# Side-chain replacements in a minibinder for aspartate ammonia-lyase

The target was aspartate ammonia-lyase, represented by this sequence: MATKGQLTGMAGVYLAAAELSLRGYIVAPTSRNAQGVDLLVSNSEGTSAIPIQVKTNSTTFSFWLLSEKCKRLESDDLFYILINPRKTEREYFIVPNREIVGKIREEKSKSSRSDQSEPSVWYSFLLEDAKPYQDKWQILDELLLHPERRKE

The starting binder was: MSESTKIYEATVKALDENGNLVEPDKTYIFEVYKDEEDDELDGYLYDEDGKEVDLADYGAEVTLKKL

This is the structural model for those sequences.
């Protein structure tokens, strides 16, 4: 049975894939697992591709939750698409991995477990840090070598 | 069925974008769960009666202040 979080995550992947497809990219969803990314995105010629992680808020919209996976996925080519699916509009933020890694805030849990060998850690990425990246879809063209999407 | 583990719990107040309490007489419990299959995190808010609440529909940017 799918959890509420799994359904929210899948909705975000579908939303991001739709936006990218409408903008002319070839999009391949991947399996969602602890080691992989959510999407592979290529230019229309299929000559290069970049990995995309998708994060979608549901309960509050002022920050996104990230696990230690964000530390394992350190790549110069990786982007996050962060989503706030507000009722009247959906907000999208196209954020390079280096900004994620550079600005996440570490949150340490008061774990209910008494095991102290592996403290639980999660990370928050604030909306205020995402705002410069709102609707910056064109940043992907720089890595895909497709500058025709630039403003005339 | 996917396994999820609670990794974080905090008592919080909810603030609007001006720093005012969204619900002045209420506190919430903010919990974070990790899905064991895909390592994804989800956050939930509960009121004092243990009932799940959703502040995303409030229409303003809501922040959480840990007590």
């Amino acid at each position: 049975m799918a959890t509420k979080g799994q359904l929210t995550g899948m909705a975000g992947v579908y939303l991001a894939a739709a936006e990218l497809s409408l903008r002319g990219y070839i999009v391949a969803p991947t399996s969602r697992n602890a080691q992989g990314v959510d999407l592979l995105v290529s230019n229309s010629e299929g000559t290069s591709a970049i990995p995309i992680q998708v994060k979608t808020n549901s309960t509050t919209f002022s920050f996104w939750l990230l696990s230690e996976k964000c530390k394992r996925l350190e790549s110069d080519d990786l982007f996050y698409i962060l989503i706030n699916p507000r009722k009247t509009e959906r907000e999208y933020f196209i954020v390079p991995n280096r900004e994620i890694v550079g600005k996440i805030r570490e949150e340490k849990s008061k774990s209910s477990r008494s095991d102290q060998s592996e403290p639980s850690v999660w990370y928050s990425f604030l909306l205020e840090d995402a705002k410069p990246y709102q609707d910056k879809w064109q940043i992907l063209d720089e890595l895909l070598l497709h500058p025709e999407r630039r403003k005339e | 069925m996917s396994e999820s583990t609670k990794i974080y719990e905090a008592t919080v107040k909810a603030l609007d974008e001006n720093g005012n309490l969204v619900e002045p007489d209420k506190t919430y419990i903010f919990e974070v769960y990790k899905d064991e299959e895909d390592d994804e995190l989800d956050g939930y808010l509960y009121d004092e009666d243990g009932k799940e609440v959703d502040l995303a529909d409030y229409g303003a940017e809501v922040t959480l202040k840990k007590l």

All structures and outcomes described here were computational predictions, and none was measured in a laboratory.

## Candidate 1: T5I and K66E

The replacements T5I and K66E altered the binder's first and fourth strands, where neither original residue had a steady target contact. The pair was predicted to make the design bind worse, so the starting sequence remained the baseline.

I5 rested against target S120, and E66 only grazed target K108 and K110. Binder I7 and F30 both lost their packing with target W122, which may have outweighed the contacts gained.

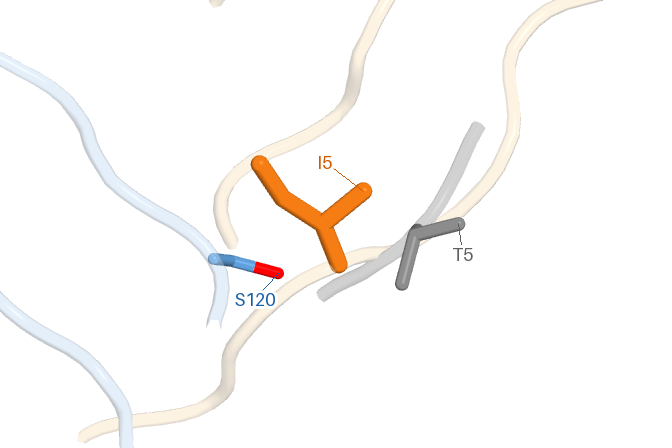
T5I near target S120, with the old binder laid onto the new pose, the old side chain gray, the new one orange and the target blue. Each close-up shows one of several predicted models, with close polar atoms joined by dashes; some don't hold up in repeat predictions, and the text doesn't count them.

## Candidate 2: M1I, D54Q and D57Y

These replacements all fell in binder loops. M1 had no lasting partner, D54 brushed target S58 and T59, and D57 lay against target K87. In the prediction, the mutant looked like a large step backward.

It could not be placed reliably on the target. Removing negative charge near K87 may have contributed, but no contacts were available to test that idea.

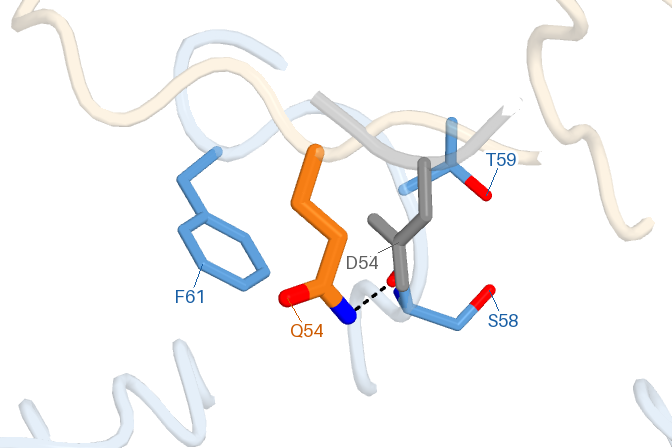
D54Q beside target S58, T59 and F61.

## Candidate 3: L41M, L45M and A60F

On the binder's third strand, L41 nestled among target L65, L66, S67 and W122, and L45 met target T59. Binder loop residue A60 skimmed target R86. After L41M, L45M and A60F, the predicted affinity was lower.

M41 lost target L66, M45 kept target T59, and F60 reached target F63. The binder shifted and gave up its salt bridge to target K131. Flexible methionine may have fitted less snugly than branched leucine, or the added ring may have displaced the binder.

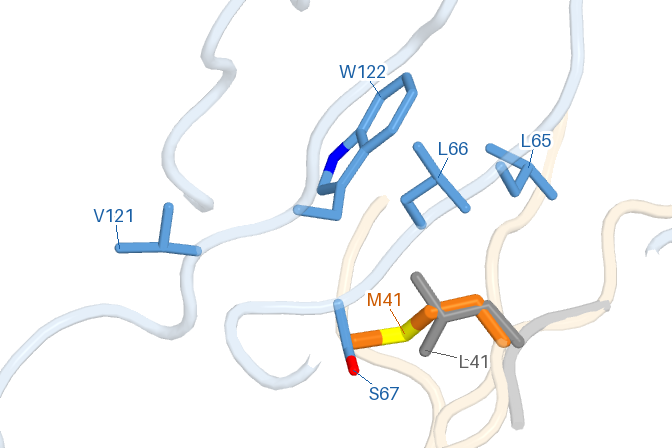
L41M among target L65, L66, S67 and W122.

## Candidate 4: Y58D, G59Q and E61D

These replacements shared one binder loop. Y58 and G59 had no regular target partners, while E61 touched target L127 and formed a salt bridge with target K131. With all three replacements, engagement with the target was expected to be enhanced, and this candidate became the baseline.

D58 settled against target R86, K87 and T88, hydrogen bonding to the backbone of K87 and T88. The shorter D61 paired with target R86, while Q59 stayed free. Elsewhere, binder E37 and Y44 gained hydrogen bonds to the target backbone at A34 and G5, respectively. Short acidic side chains plausibly suited the basic patch around R86, although their separate contributions were unresolved.

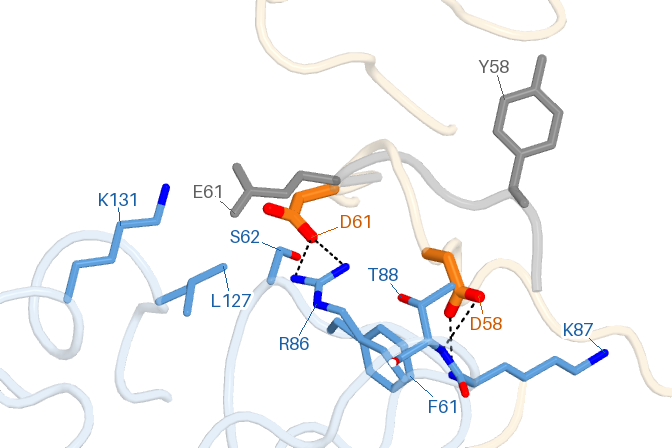
E61D and Y58D with target R86, K87, T88, L127 and K131.

## Candidate 5: F30D, A56G and L67P

F30, on the binder's second strand, lay against target F63 and W122. In the binder's loops, A56 shared a backbone hydrogen bond with target T59 and touched target F61, while L67 grazed target K110. Against the new baseline, F30D, A56G and L67P were predicted to leave a far poorer binder.

No dependable complex emerged. Putting a carboxylate against aromatic rings was probably costly, though glycine's flexibility or proline's constraint could also have mattered.

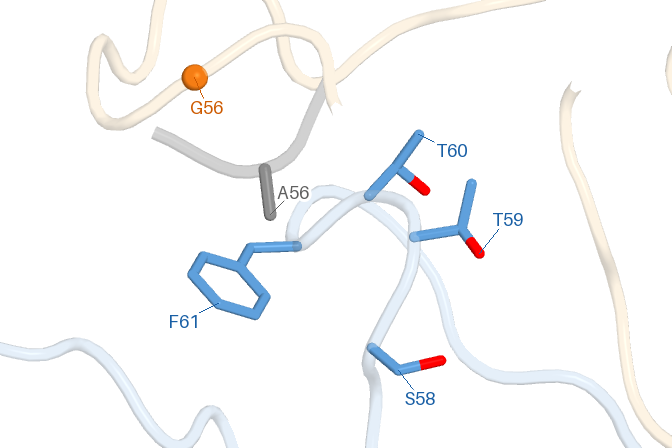
A56G near target S58, T59, T60 and F61, with the variant laid onto the earlier design's pose.

## Candidate 6: Y8I, F30W and E40L

Y8, on the binder's first strand, contacted target K108, S109 and W122, and F30 met target F63 and W122. Binder E40, on the third strand, formed salt bridges with target R32 and K55, despite lying near the target's acidic D38. Relative to the baseline, the replacements made the modelled interaction much weaker.

The binding arrangement was uncertain. Leucine could not preserve the salt bridges, and reshaping both aromatic residues may have spoiled the fit around target W122.

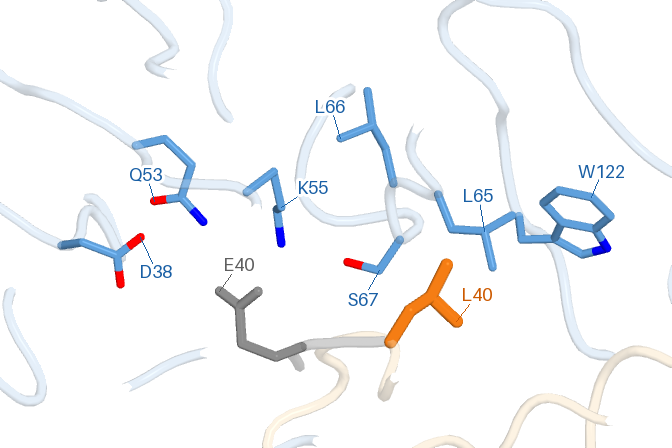
E40L with target D38, Q53, K55 and L65.

## Candidate 7: Y8F and L67R

Y8F removed the hydroxyl from the binder ring that met target K108, S109 and W122. L67R put a positive side chain at the binder's end, which had lightly touched target K110. Together they were predicted to make the design bind worse.

F8 retained only target W122, and R67 found no steady partner. The pose moved, and binder F30 lost target W122. The hydroxyl may have helped seat the ring, but repulsion between arginine and the target's lysines was also possible.

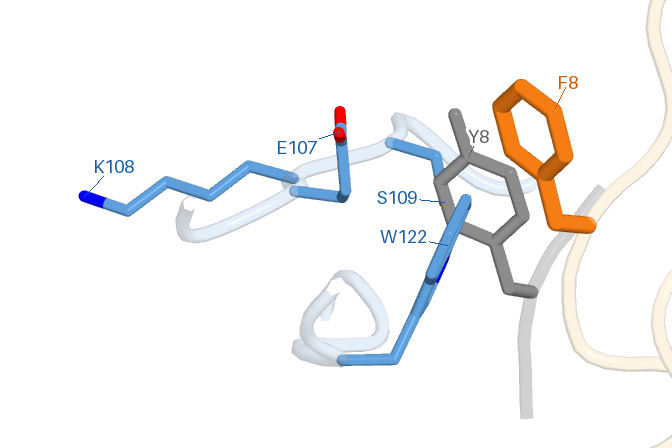
Y8F beside target E107, K108, S109 and W122.

## Candidate 8: F30Y, V32T and Q59Y

On the binder's second strand, F30 touched target F63 and W122, and V32 touched target L65 and W122. Binder Q59 had no consistent contact. As modelled, the F30Y, V32T and Q59Y mutant looked like a major setback.

No trustworthy pose was found. Both strand replacements brought hydroxyl groups to a largely nonpolar surface, where shedding their water may have been expensive.

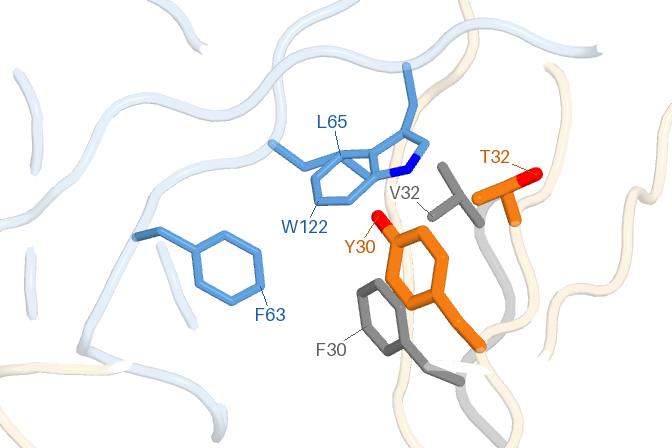
F30Y and V32T with target F63, L65 and W122.

## Candidate 9: F30Y, A56W and Q59Y

F30Y, facing target F63 and W122, and Q59Y, at an unengaged loop position, now came with A56W. Binder A56 had met target F61 and the backbone of target T59. After these replacements, the computed affinity was much lower.

Y30 kept its aromatic partners, and Y59 reached target R86. W56 touched target F61 and bonded to the backbone of target S58 instead of T59. Binder E40 lost its salt bridge to target R32, and binder E37 its bond to target A34. The added bulk may have disturbed distant contacts.

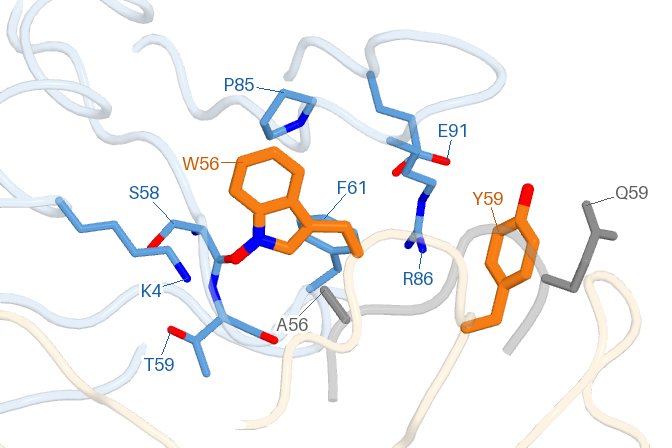
A56W and Q59Y with target S58, T59, F61 and R86.

## Candidate 10: D38T and D42S

The binder's loop residue D38 leaned on target R32 and N33, and its third-strand D42 on target G5. With D38T and D42S, engagement with the target was predicted to be enhanced, and both were carried into the baseline.

T38 and S42 made only glancing contacts, while binder D39 gained a hydrogen bond to target S67. The contacts explained little beyond that. Neutral side chains may have eased charge crowding in this very acidic stretch of the binder.

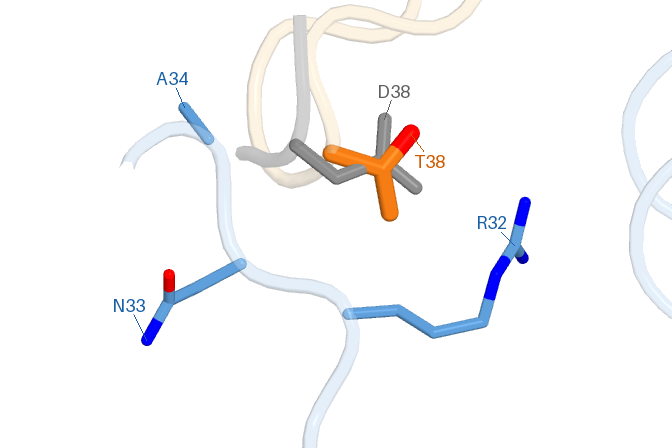
Binder D38T beside target R32, N33 and A34.

## Candidate 11: K6W, L41H and E52D

In the binder, first-strand K6 lay against target S112, L41 sat among target L65, L66, S67 and W122, and loop residue E52 paired with target K4. Against the baseline, K6W, L41H and E52D were predicted to leave a much poorer binder.

Its position on the target was unresolved. Polar histidine probably suited the leucine site badly, although the bulky tryptophan or shortened acid could have shared responsibility.

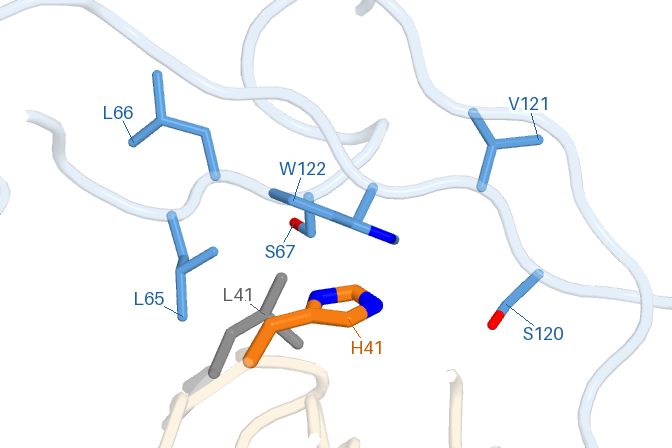
L41H among target L65, L66, S67 and W122.

## Candidate 12: S2D, D54A and D61E

Among the binder's loop residues, S2 bonded through its backbone to target Q6, D54 skimmed target S58 and T59, and D61 formed a salt bridge with target R86. Relative to the baseline, the replacements made the predicted interaction far weaker.

D2 and A54 made only faint contacts, and binder V32 lost target L65. E61 returned to target L127 and K131, as in the starting design. Side-chain length thus appeared to select the salt-bridge partner, though D61E was not tested alone.

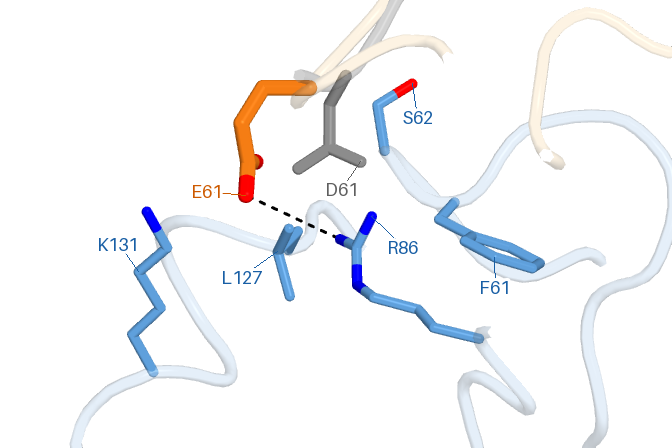
D61E with target R86, L127 and K131.

## Candidate 13: K6S and E40D

Both replacements shortened binder strand residues: K6 had touched target S112, and E40 had paired with target R32 and K55. K6S with E40D was predicted to make the design bind far worse.

S6 hydrogen bonded to target S120, and D40 kept the salt bridges. However, the binder moved, and its G43 and A56 lost their backbone bonds to target T59. The shorter acid may have pulled it out of register, or losing K6 may have let it slide.

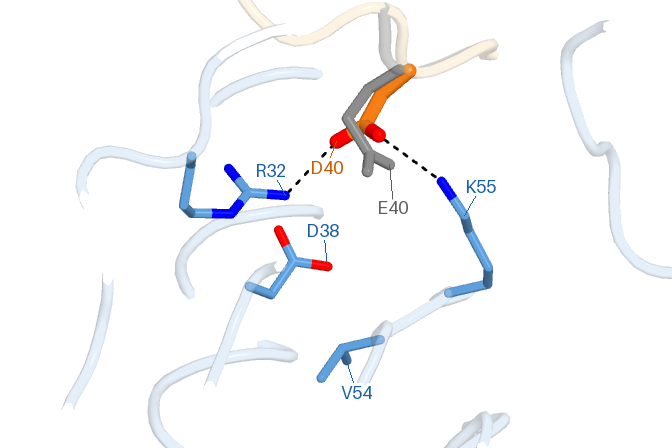
E40D with target R32, D38, V54 and K55.

## Candidate 14: S2E, K6S and D54K

Binder S2 had bonded to target Q6, K6 had rested on target S112, and D54 had brushed target S58 and T59. In the prediction, the S2E, K6S and D54K mutant looked like a long step backward.

In a shifted pose, E2 paired with target R113, and S6 bonded to target S109 and W122. K54 approached the like-charged target K4, binder F30 lost target W122, and binder L55 lost its backbone bond to target T59. Repulsion and these losses probably outweighed the new polar contacts.

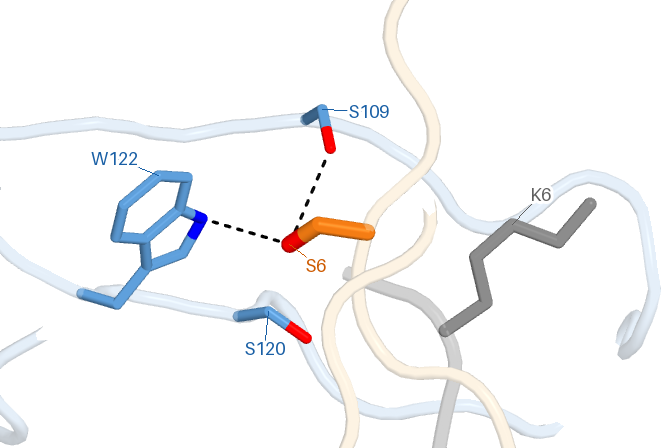
K6S near target S109, S120 and W122, with the old binder laid onto the new pose.

## Candidate 15: S2E and T5I

Near the binder's amino terminus, S2 held a backbone hydrogen bond to target Q6, while T5 had no stable contact. After S2E and T5I, the predicted affinity was lower.

Neither new residue engaged the target steadily. Losing the bond to Q6 offered one explanation, but T5I had also accompanied the decline in candidate 1.

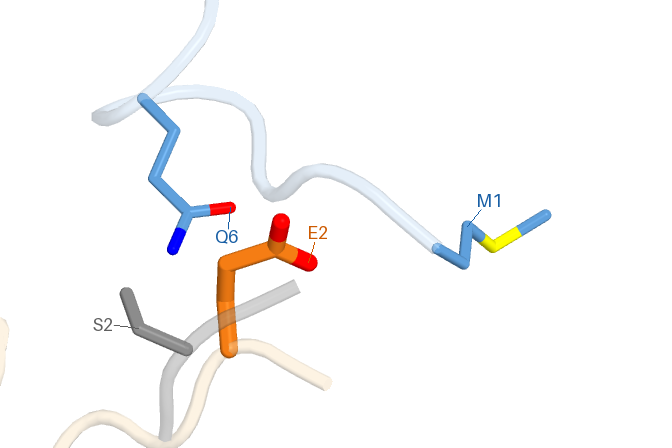
S2E beside target M1 and Q6.

## Candidate 16: K6S and K66E

These replacements removed two binder lysines, K6 against target S112 and K66 just within reach of target K108. With both, engagement with the target was expected to be severely impaired.

Neither S6 nor E66 held a contact, and binder L45 and L55 lost their hold on target T59. Every candidate containing K6S fared far worse, which suggested a role for lysine there, although the replacement never appeared alone.

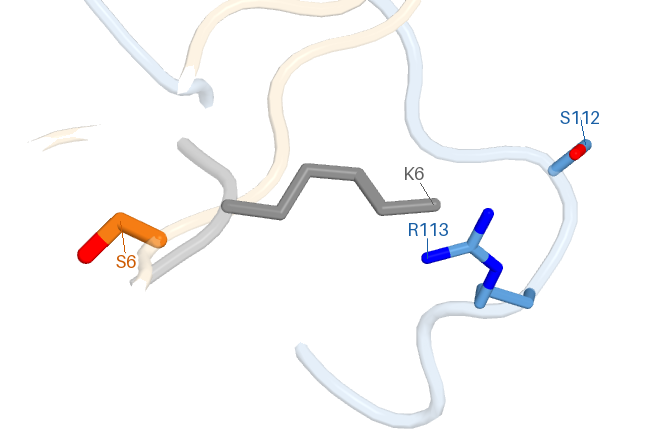
K6S beside target S112 and R113.

## What the target wanted from a binder

The best design was candidate 10, which carried D38T, D42S, Y58D, G59Q and E61D. It was predicted to bind far better than the starting design, with a confidently modelled interface.

Its sequence was: MSESTKIYEATVKALDENGNLVEPDKTYIFEVYKDEETDELSGYLYDEDGKEVDLADDQADVTLKKL

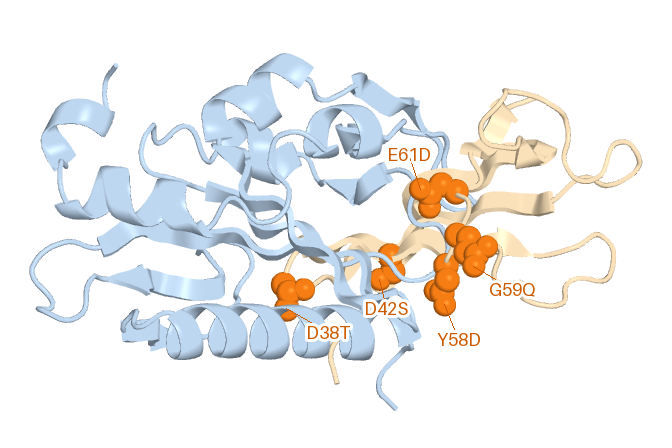
The whole final complex, with the target pale blue, the binder pale orange and side chains that differ from the start as orange spheres.

The predictions favored a hydrophobic center of binder Y8, F30, V32 and L41 around target W122, F63 and L65. Around it they favored well-placed acids: binder E40 by target R32 and K55, E52 by target K4, and short aspartates at binder positions 58 and 61 by target R86 and K87. The preferred design also had small neutral polar residues at 38 and 42, lysine at 6, serine at 2, and backbone bonds from binder G43, L55 and A56 to target T59.

The predictions disfavored candidates that added polarity or bulk to the hydrophobic center, replaced binder K6 or A56, or lost the backbone bonds to target T59, even when new contacts formed elsewhere. Because replacements always came in groups, each single-position preference remained an inference.